Minibinder design against the Holliday junction resolvase RuvX

The site on RuvX, from an unclassified Spiroplasma, mixes greasy and polar chemistry. Isoleucines and leucines from a loop, a strand and neighbouring helices lie among glutamines and charged side chains. A binder has to cover the nonpolar surface while leaving the polar groups with either water or a hydrogen-bonding partner.

Target sequence: MKYLGLDVGSKTIGLAIGQGIISLSKTTINFPEYNFSQAINLVLQFIKQENPDIIIVGHPLNMNGTKSTTTIMVEDFVLQLKTKTNCEIILWDERLTSRSANQIMLTANVSRKKRKMNKDKLAAQLILQNYFDYLQHLAKAKKDK

Starting binder, 63 residues: NRALDRMYRRVKRYYDRNRDKVSDEFREYFEILDRNYHDPDSDESFDELLVSLLQKVIYLERQ

Co-folded model of the target and the binder:
Amino acid sequence: MKYLGLDVGSKTIGLAIGQGIISLSKTTINFPEYNFSQAINLVLQFIKQENPDIIIVGHPLNMNGTKSTTTIMVEDFVLQLKTKTNCEIILWDERLTSRSANQIMLTANVSRKKRKMNKDKLAAQLILQNYFDYLQHLAKAKKDK
Amino acid sequence: NRALDRMYRRVKRYYDRNRDKVSDEFREYFEILDRNYHDPDSDESFDELLVSLLQKVIYLERQ
Repeated sequence: MKYLGLDVGSKTIGLAIGQGIISLSKTTINFPEYNFSQAINLVLQFIKQENPDIIIVGHPLNMNGTKSTTTIMVEDFVLQLKTKTNCEIILWDERLTSRSANQIMLTANVSRKKRKMNKDKLAAQLILQNYFDYLQHLAKAKKDK
Repeated sequence: NRALDRMYRRVKRYYDRNRDKVSDEFREYFEILDRNYHDPDSDESFDELLVSLLQKVIYLERQ
């Protein structure tokens, strides 16, 4: 099973891949701000190259569970993408990001002289990694019953 | 870098203690990490791989 992780922004999309245990960032797509027709075409090219089974998209809800303008933007992007691919698409609640993942990202930035875009690349990787850890947690909880 | 060295050593310690228990996927990525740790020409993906492996180790250690 091959997974693609997306961190959808207004002018960039972060991309990560994995097979259910370890996620790795792949690239960041850039497009004119709010030009999601172009963004979708670029994502479709990547889907053709990587041939994923499942796409995990970060769902940026407010901390109280309400939707922001960013949340609605991402949901609209996903609705359009669904019309153009057979991949299963799952919105993943970003409020579930672990505290240790945030600490790791802060530590990784200490060496920013060599890496200017690590924060942007890591966002999609963290979304996908959190999803994998959730699946592993569910599998363990089911086994413990 | 001291922070990166600490992160690498934590991942390596977990791997050494759990060699027979880790997934084939974890093992493959750790072997890539280990080869590149001492390489002065290692590319930018080393840090990203280290972060992902460390995040997995932290999850596994909490179980």

All structures and outcomes here come from computed models of the complex, and none is measured. Mutations are always in the binder, and each design is compared with the parent, the best sequence up to that point.

Design 1. Ser23Asp/Ser52Tyr sharply lowers predicted affinity. In the parent, the binder's loop residue Ser23 rests on target Ile21, and Ser52 in helix 3 hydrogen-bonds to the backbone of the target's own Ser23. The variant has no reliable pose. A charge beside isoleucine or a bulky ring against the backbone could each be responsible.

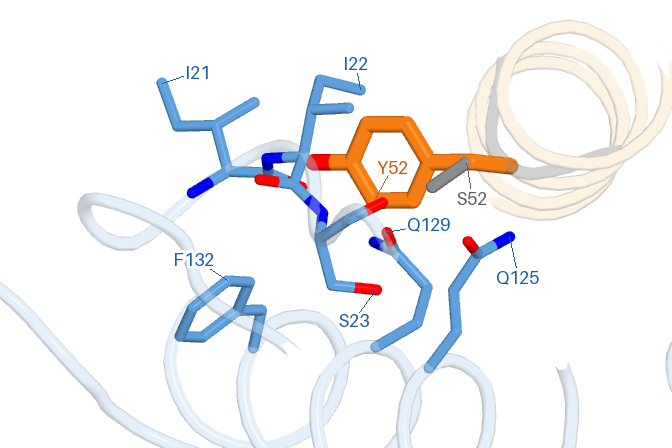
Ser52Tyr laid onto the parent's pose near target Ile22, Ser23, Gln125 and Gln129, with the old side chain gray, the new one orange and target residues blue. The close-ups each come from a single predicted structure, whose polar contacts are dashed; the text counts only contacts that most of the models share.

Design 2. With Leu53Ala, predicted affinity falls steeply. Leu53 in helix 3 packs against target Ile22, and the alanine variant cannot be placed with confidence. A methyl group is probably too short to maintain this hydrophobic contact.

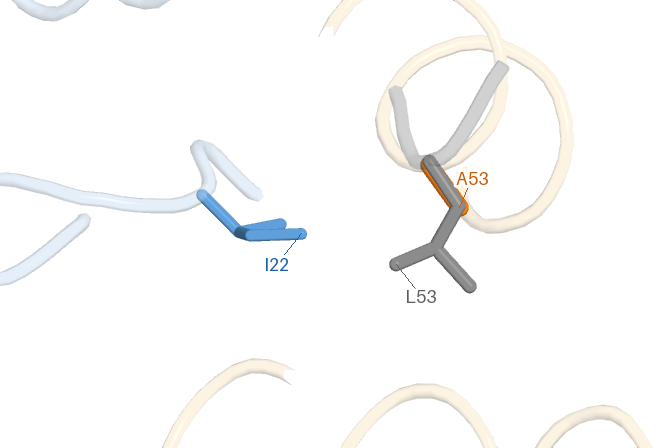
Leu53Ala beside target Ile22.

Design 3. Glu25Ala/Leu49Glu brings a large fall in predicted affinity. Glu25 in helix 2 lies against target Ile21 and Ile22 and hydrogen-bonds to the latter's backbone, while Leu49 in helix 3 touches target Leu24. No trustworthy pose emerges. Losing the hydrogen bond and putting a carboxylate beside leucine are both plausible costs.

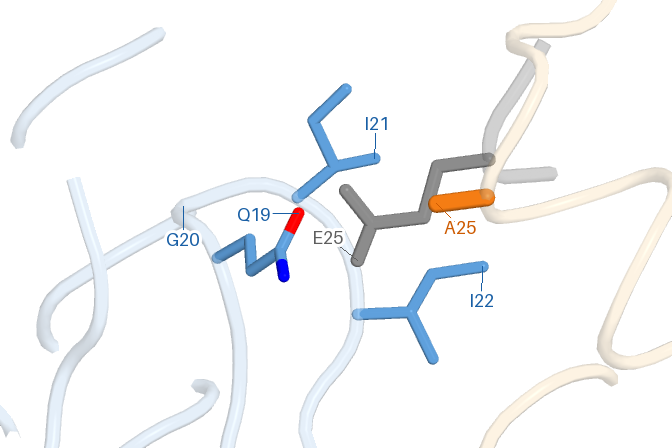
Glu25Ala near target Gly20, Ile21 and Ile22.

Design 4. Leu60Arg lowers predicted affinity. Leu60 in helix 3 only grazes target Gln136, yet the variant's placement is uncertain. So small a contact does not explain the result; the leucine may support the binder's own fold.

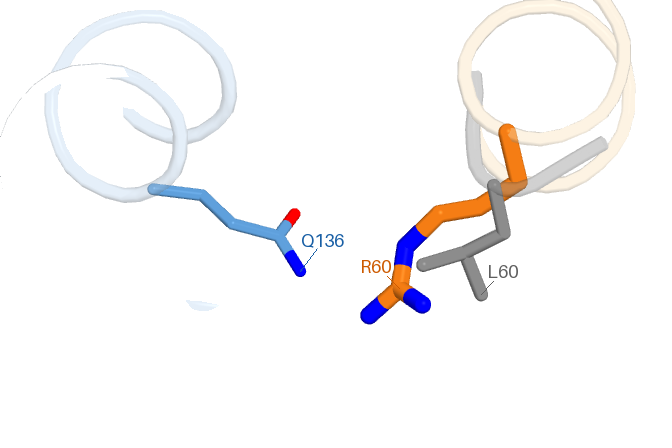
Leu60Arg beside target Gln136.

Design 5. Tyr29Phe leaves predicted affinity essentially unchanged, and the parent stays. Either ring at this helix 2 position packs against target Ile22 and Leu24, which suggests that the hydroxyl adds little.

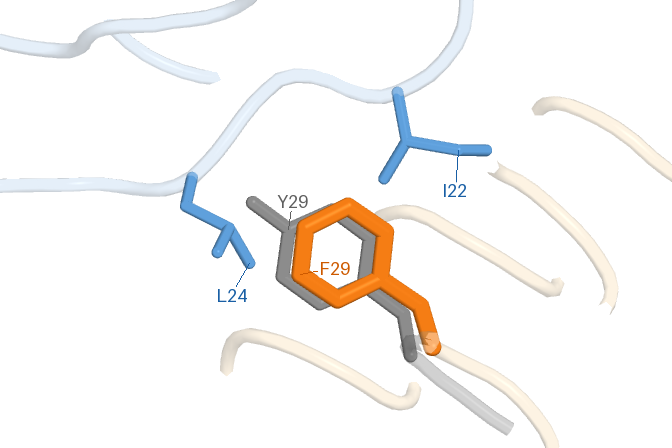
Tyr29Phe with target Ile22 and Leu24.

Design 6. Predicted affinity falls with Tyr59Arg. Near the end of helix 3, Tyr59 lies across target Asp133, Gln136 and His137 and hydrogen-bonds to the His137 backbone. Arginine might pair with the aspartate, but the model yields no dependable pose. This patch seems to prefer a flat ring to a flexible cation.

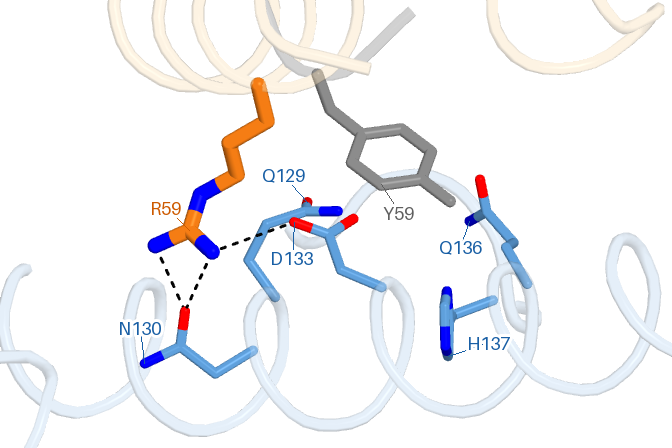
Tyr59Arg near target Asp133, Gln136 and His137.

Design 7. Ala3Ser/Tyr59Phe raises predicted affinity and becomes the parent. Residue 3 in helix 1 just brushes target Thr107 both before and after. Phe59 keeps the packing on target Asp133, Gln136 and His137 without tyrosine's hydrogen bond. That bond appears dispensable, though the gain cannot be assigned to either mutation alone.

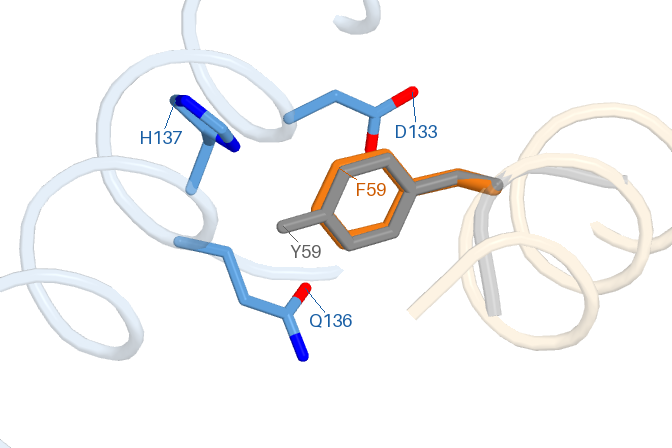
Tyr59Phe with target Asp133, Gln136 and His137.

Design 8. Predicted affinity rises with Glu48Lys, which is carried forward. Glu48 in helix 3 forms a salt bridge with target Lys121. Lys48 instead packs against target Ser25 and Leu122, keeping the main-chain hydrogen bond to target Gln125. The binder's Glu44 now pairs with Lys121, and its Ser3 reaches target Val110. The reversal may work because lysine's long chain supplies packing while another acid takes over the salt bridge.

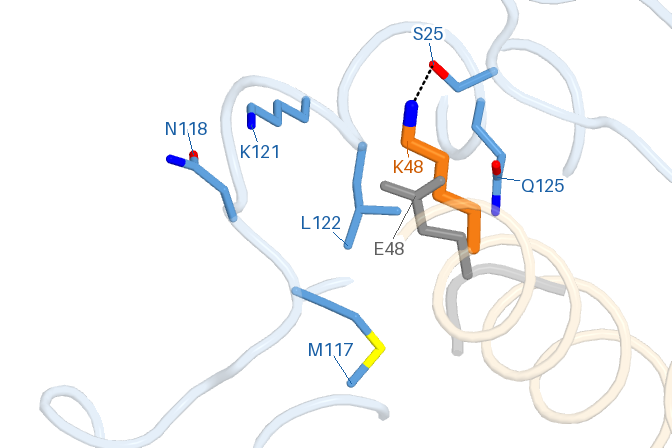
Glu48Lys among target Ser25, Lys121, Leu122 and Gln125.

Design 9. Phe26Glu/Asp47Phe produces a large rise in predicted affinity, and both mutations enter the parent. In helix 2, Phe26 hardly reaches target Ile22, whereas Glu26 packs against target Ile21. In helix 3, Asp47 rests on target Met117, whereas Phe47 only skims target Asn118 and Leu122. Elsewhere, the binder's Tyr29 gains contact with target Ile21, Ser52 with target Ile22, and Lys48 hydrogen-bonds to the target's Ser25 backbone. The binder's Glu25 lets go of Ile22, and Ser3 of Val110. The new side chains do little directly, so the benefit may come from a reseating of the binder.

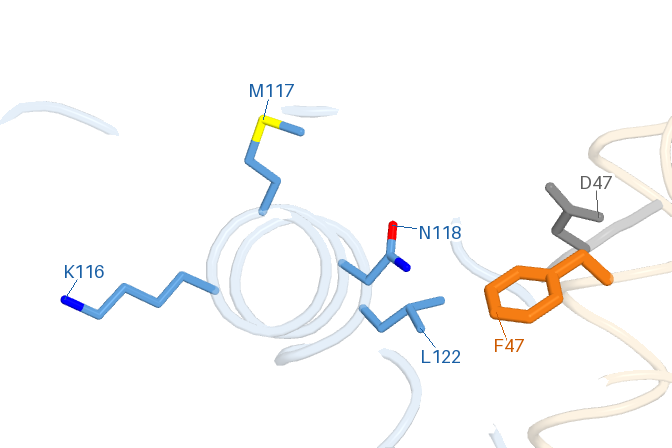
Asp47Phe near target Met117, Asn118 and Leu122.

Design 10. Ser3Met/Lys56Tyr cuts predicted affinity sharply. Ser3 hydrogen-bonds to the backbone of target Ala108, while Met3 merely packs against target Thr107 and Ala108. Lys56 in helix 3 forms a salt bridge with target Asp133 and hydrogen-bonds to target Gln136 and the Ile21 backbone. Tyr56 offers only packing on Ile21 and Ile22. Losing lysine's polar network is a likely cost, although Met3 may contribute.

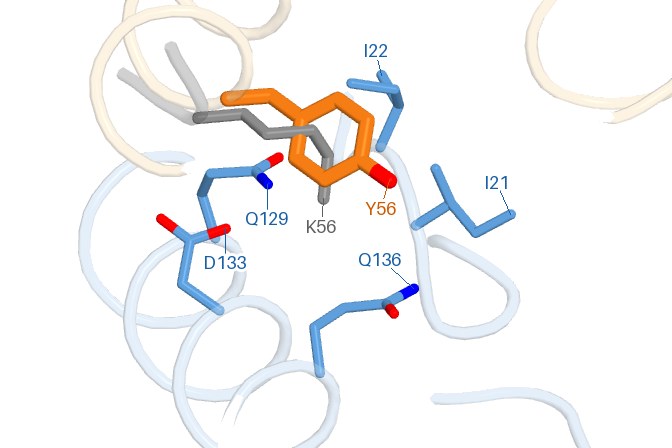
Lys56Tyr among target Ile21, Ile22, Asp133 and Gln136.

Design 11. Predicted affinity drops a long way with Arg6Phe/Leu54Arg. Arg6 in helix 1 has marginal contact with target Thr107 and Asn109, and Phe6 finds no stable partner. Leu54 in helix 3 covers target Ile104 and Thr107, but Arg54 scarcely meets Ile104. The binder's Gln55 also loses its hydrogen bond to the target's Leu126 backbone. A charge probably suits this nonpolar patch poorly, though the two mutations are not separated.

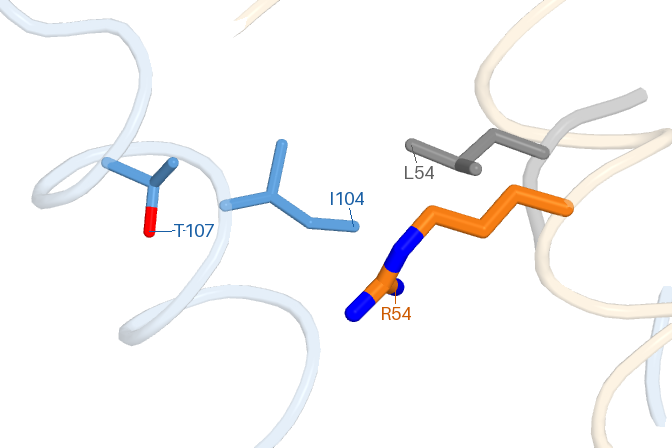
Leu54Arg beside target Ile104 and Thr107.

Design 12. Gln55Asp causes a steep fall in predicted affinity. Gln55 in helix 3 packs against target Ile104, Leu126 and Gln129 and hydrogen-bonds to the Leu126 backbone. Asp55 keeps Ile104 and finds a hydrogen bond to target Ser100, but loses the rest and sits close to target Asp133. Shorter reach and repulsion between the acids likely outweigh the new bond.

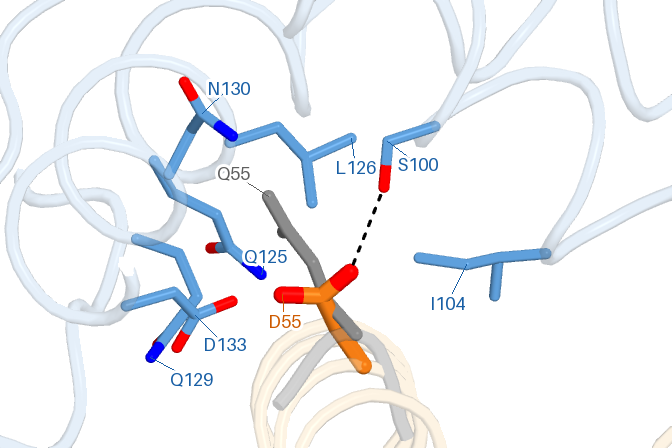
Gln55Asp among target Ser100, Ile104, Leu126, Gln129 and Asp133.

Design 13. Ser52Thr/Phe59Tyr leaves predicted affinity far below the parent's. Ser52 packs against target Ile22 and Gln129 and hydrogen-bonds to target Gln125, Gln129 and the Ser23 backbone. Thr52 loses that packing and touches Gln125 without bonding to it. Tyr59 adds hydrogen bonds to target His137 and the Asp133 backbone but gives up phenylalanine's contact with target Tyr134. Threonine's extra methyl may crowd its site, and the restored hydroxyl may share the blame.

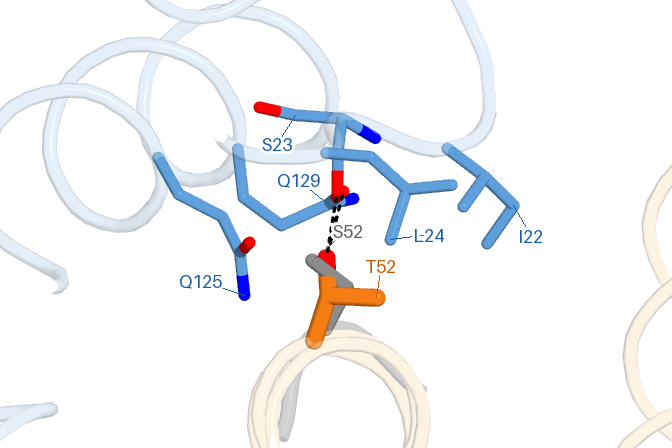
Ser52Thr among target Ile22, Ser23, Gln125 and Gln129.

Design 14. With Leu53Lys, predicted affinity falls heavily. Leucine's contact with target Ile22 gives way to a complex with no well-defined pose. Together with the alanine variant, this suggests that the position needs both bulk and nonpolar character.

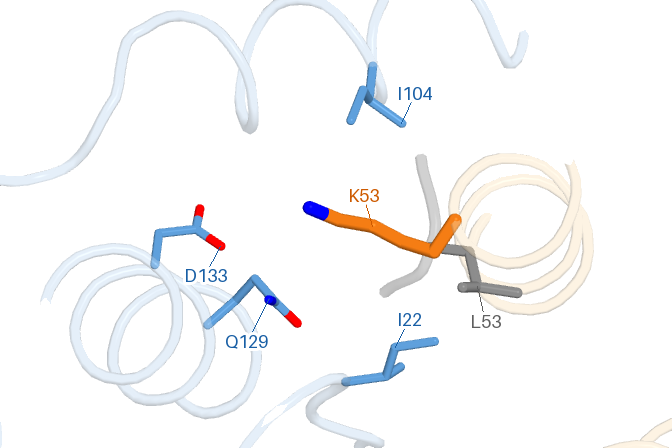
Leu53Lys near target Ile22, Gln129 and Asp133.

Design 15. Ser52Gln greatly reduces predicted affinity. Like serine, glutamine hydrogen-bonds to target Ser23, Gln125 and Gln129, but it no longer packs against target Ile22. The binder's Lys48 and Gln55 also lose their bonds to the target backbone at Ser25 and Leu126. The longer side chain seems to displace its neighbours, consistent with the tyrosine and threonine designs.

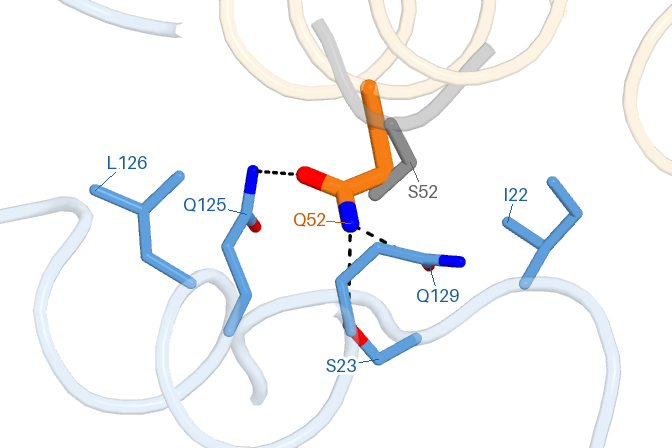
Ser52Gln among target Ile22, Ser23, Gln125 and Gln129.

Design 16. Lys48Met/Lys56Arg gives a large fall in predicted affinity. Met48 packs against target Asn118, Lys121 and Leu122, abandoning lysine's hydrogen bond to the target's Ser25 backbone. Arg56 retains the links to target Asp133 and Gln136, but shifts from target Ile21 to Ile22 and loses the Ile21 backbone bond. The binder's Glu25 and Tyr29 also leave Ile21. Either lost backbone bond could matter.

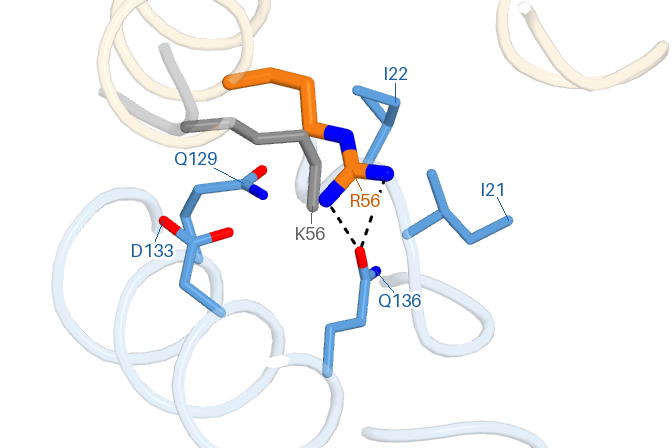
Lys56Arg among target Ile21, Ile22, Asp133 and Gln136.

The best overall is design 9, which carries Ala3Ser/Phe26Glu/Asp47Phe/Glu48Lys/Tyr59Phe. Its interface is modelled with confidence, and its predicted affinity is far above that of the starting binder.

Final sequence: NRSLDRMYRRVKRYYDRNRDKVSDEEREYFEILDRNYHDPDSDESFFKLLVSLLQKVIFLERQ

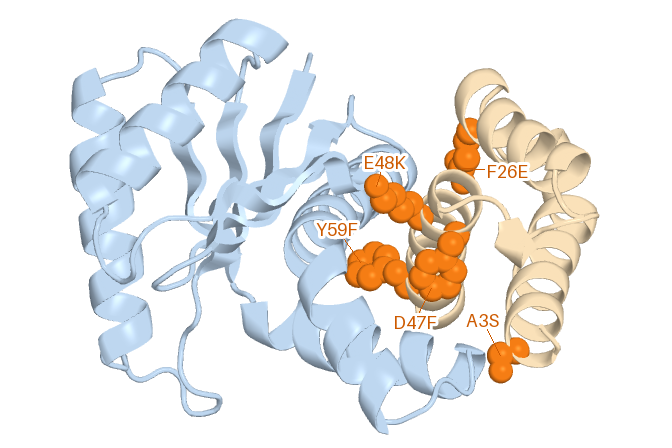
The final complex, with the target pale blue, the binder pale orange and side chains that differ from the start as orange spheres.

The predictions favor an interface carried by binder helix 3, with nonpolar side chains over the target's isoleucines. Leu53 meets target Ile22, while Val51, Leu54 and Ile58 cover target Ile104. An aromatic ring suits binder position 59 beside target His137, with phenylalanine in the best design, and either ring serves at position 29 in the starting design. The binder's Glu26 and Phe47 are favored as a pair.

Among the binder's polar residues, the predictions favor precise reach to the target backbone: a small serine at 52 for target Ser23, a neutral glutamine at 55 for target Leu126, and lysines at 48 and 56 for target Ser25 and Ile21, with Lys56 also pairing with target Asp133. They argue against enlarging binder residue 52, shrinking or charging 53, placing an acid at 55, and putting arginine at 59 or 60. Designs with arginine at 54 or a replacement for Lys56 also fare poorly, though each carries a second mutation.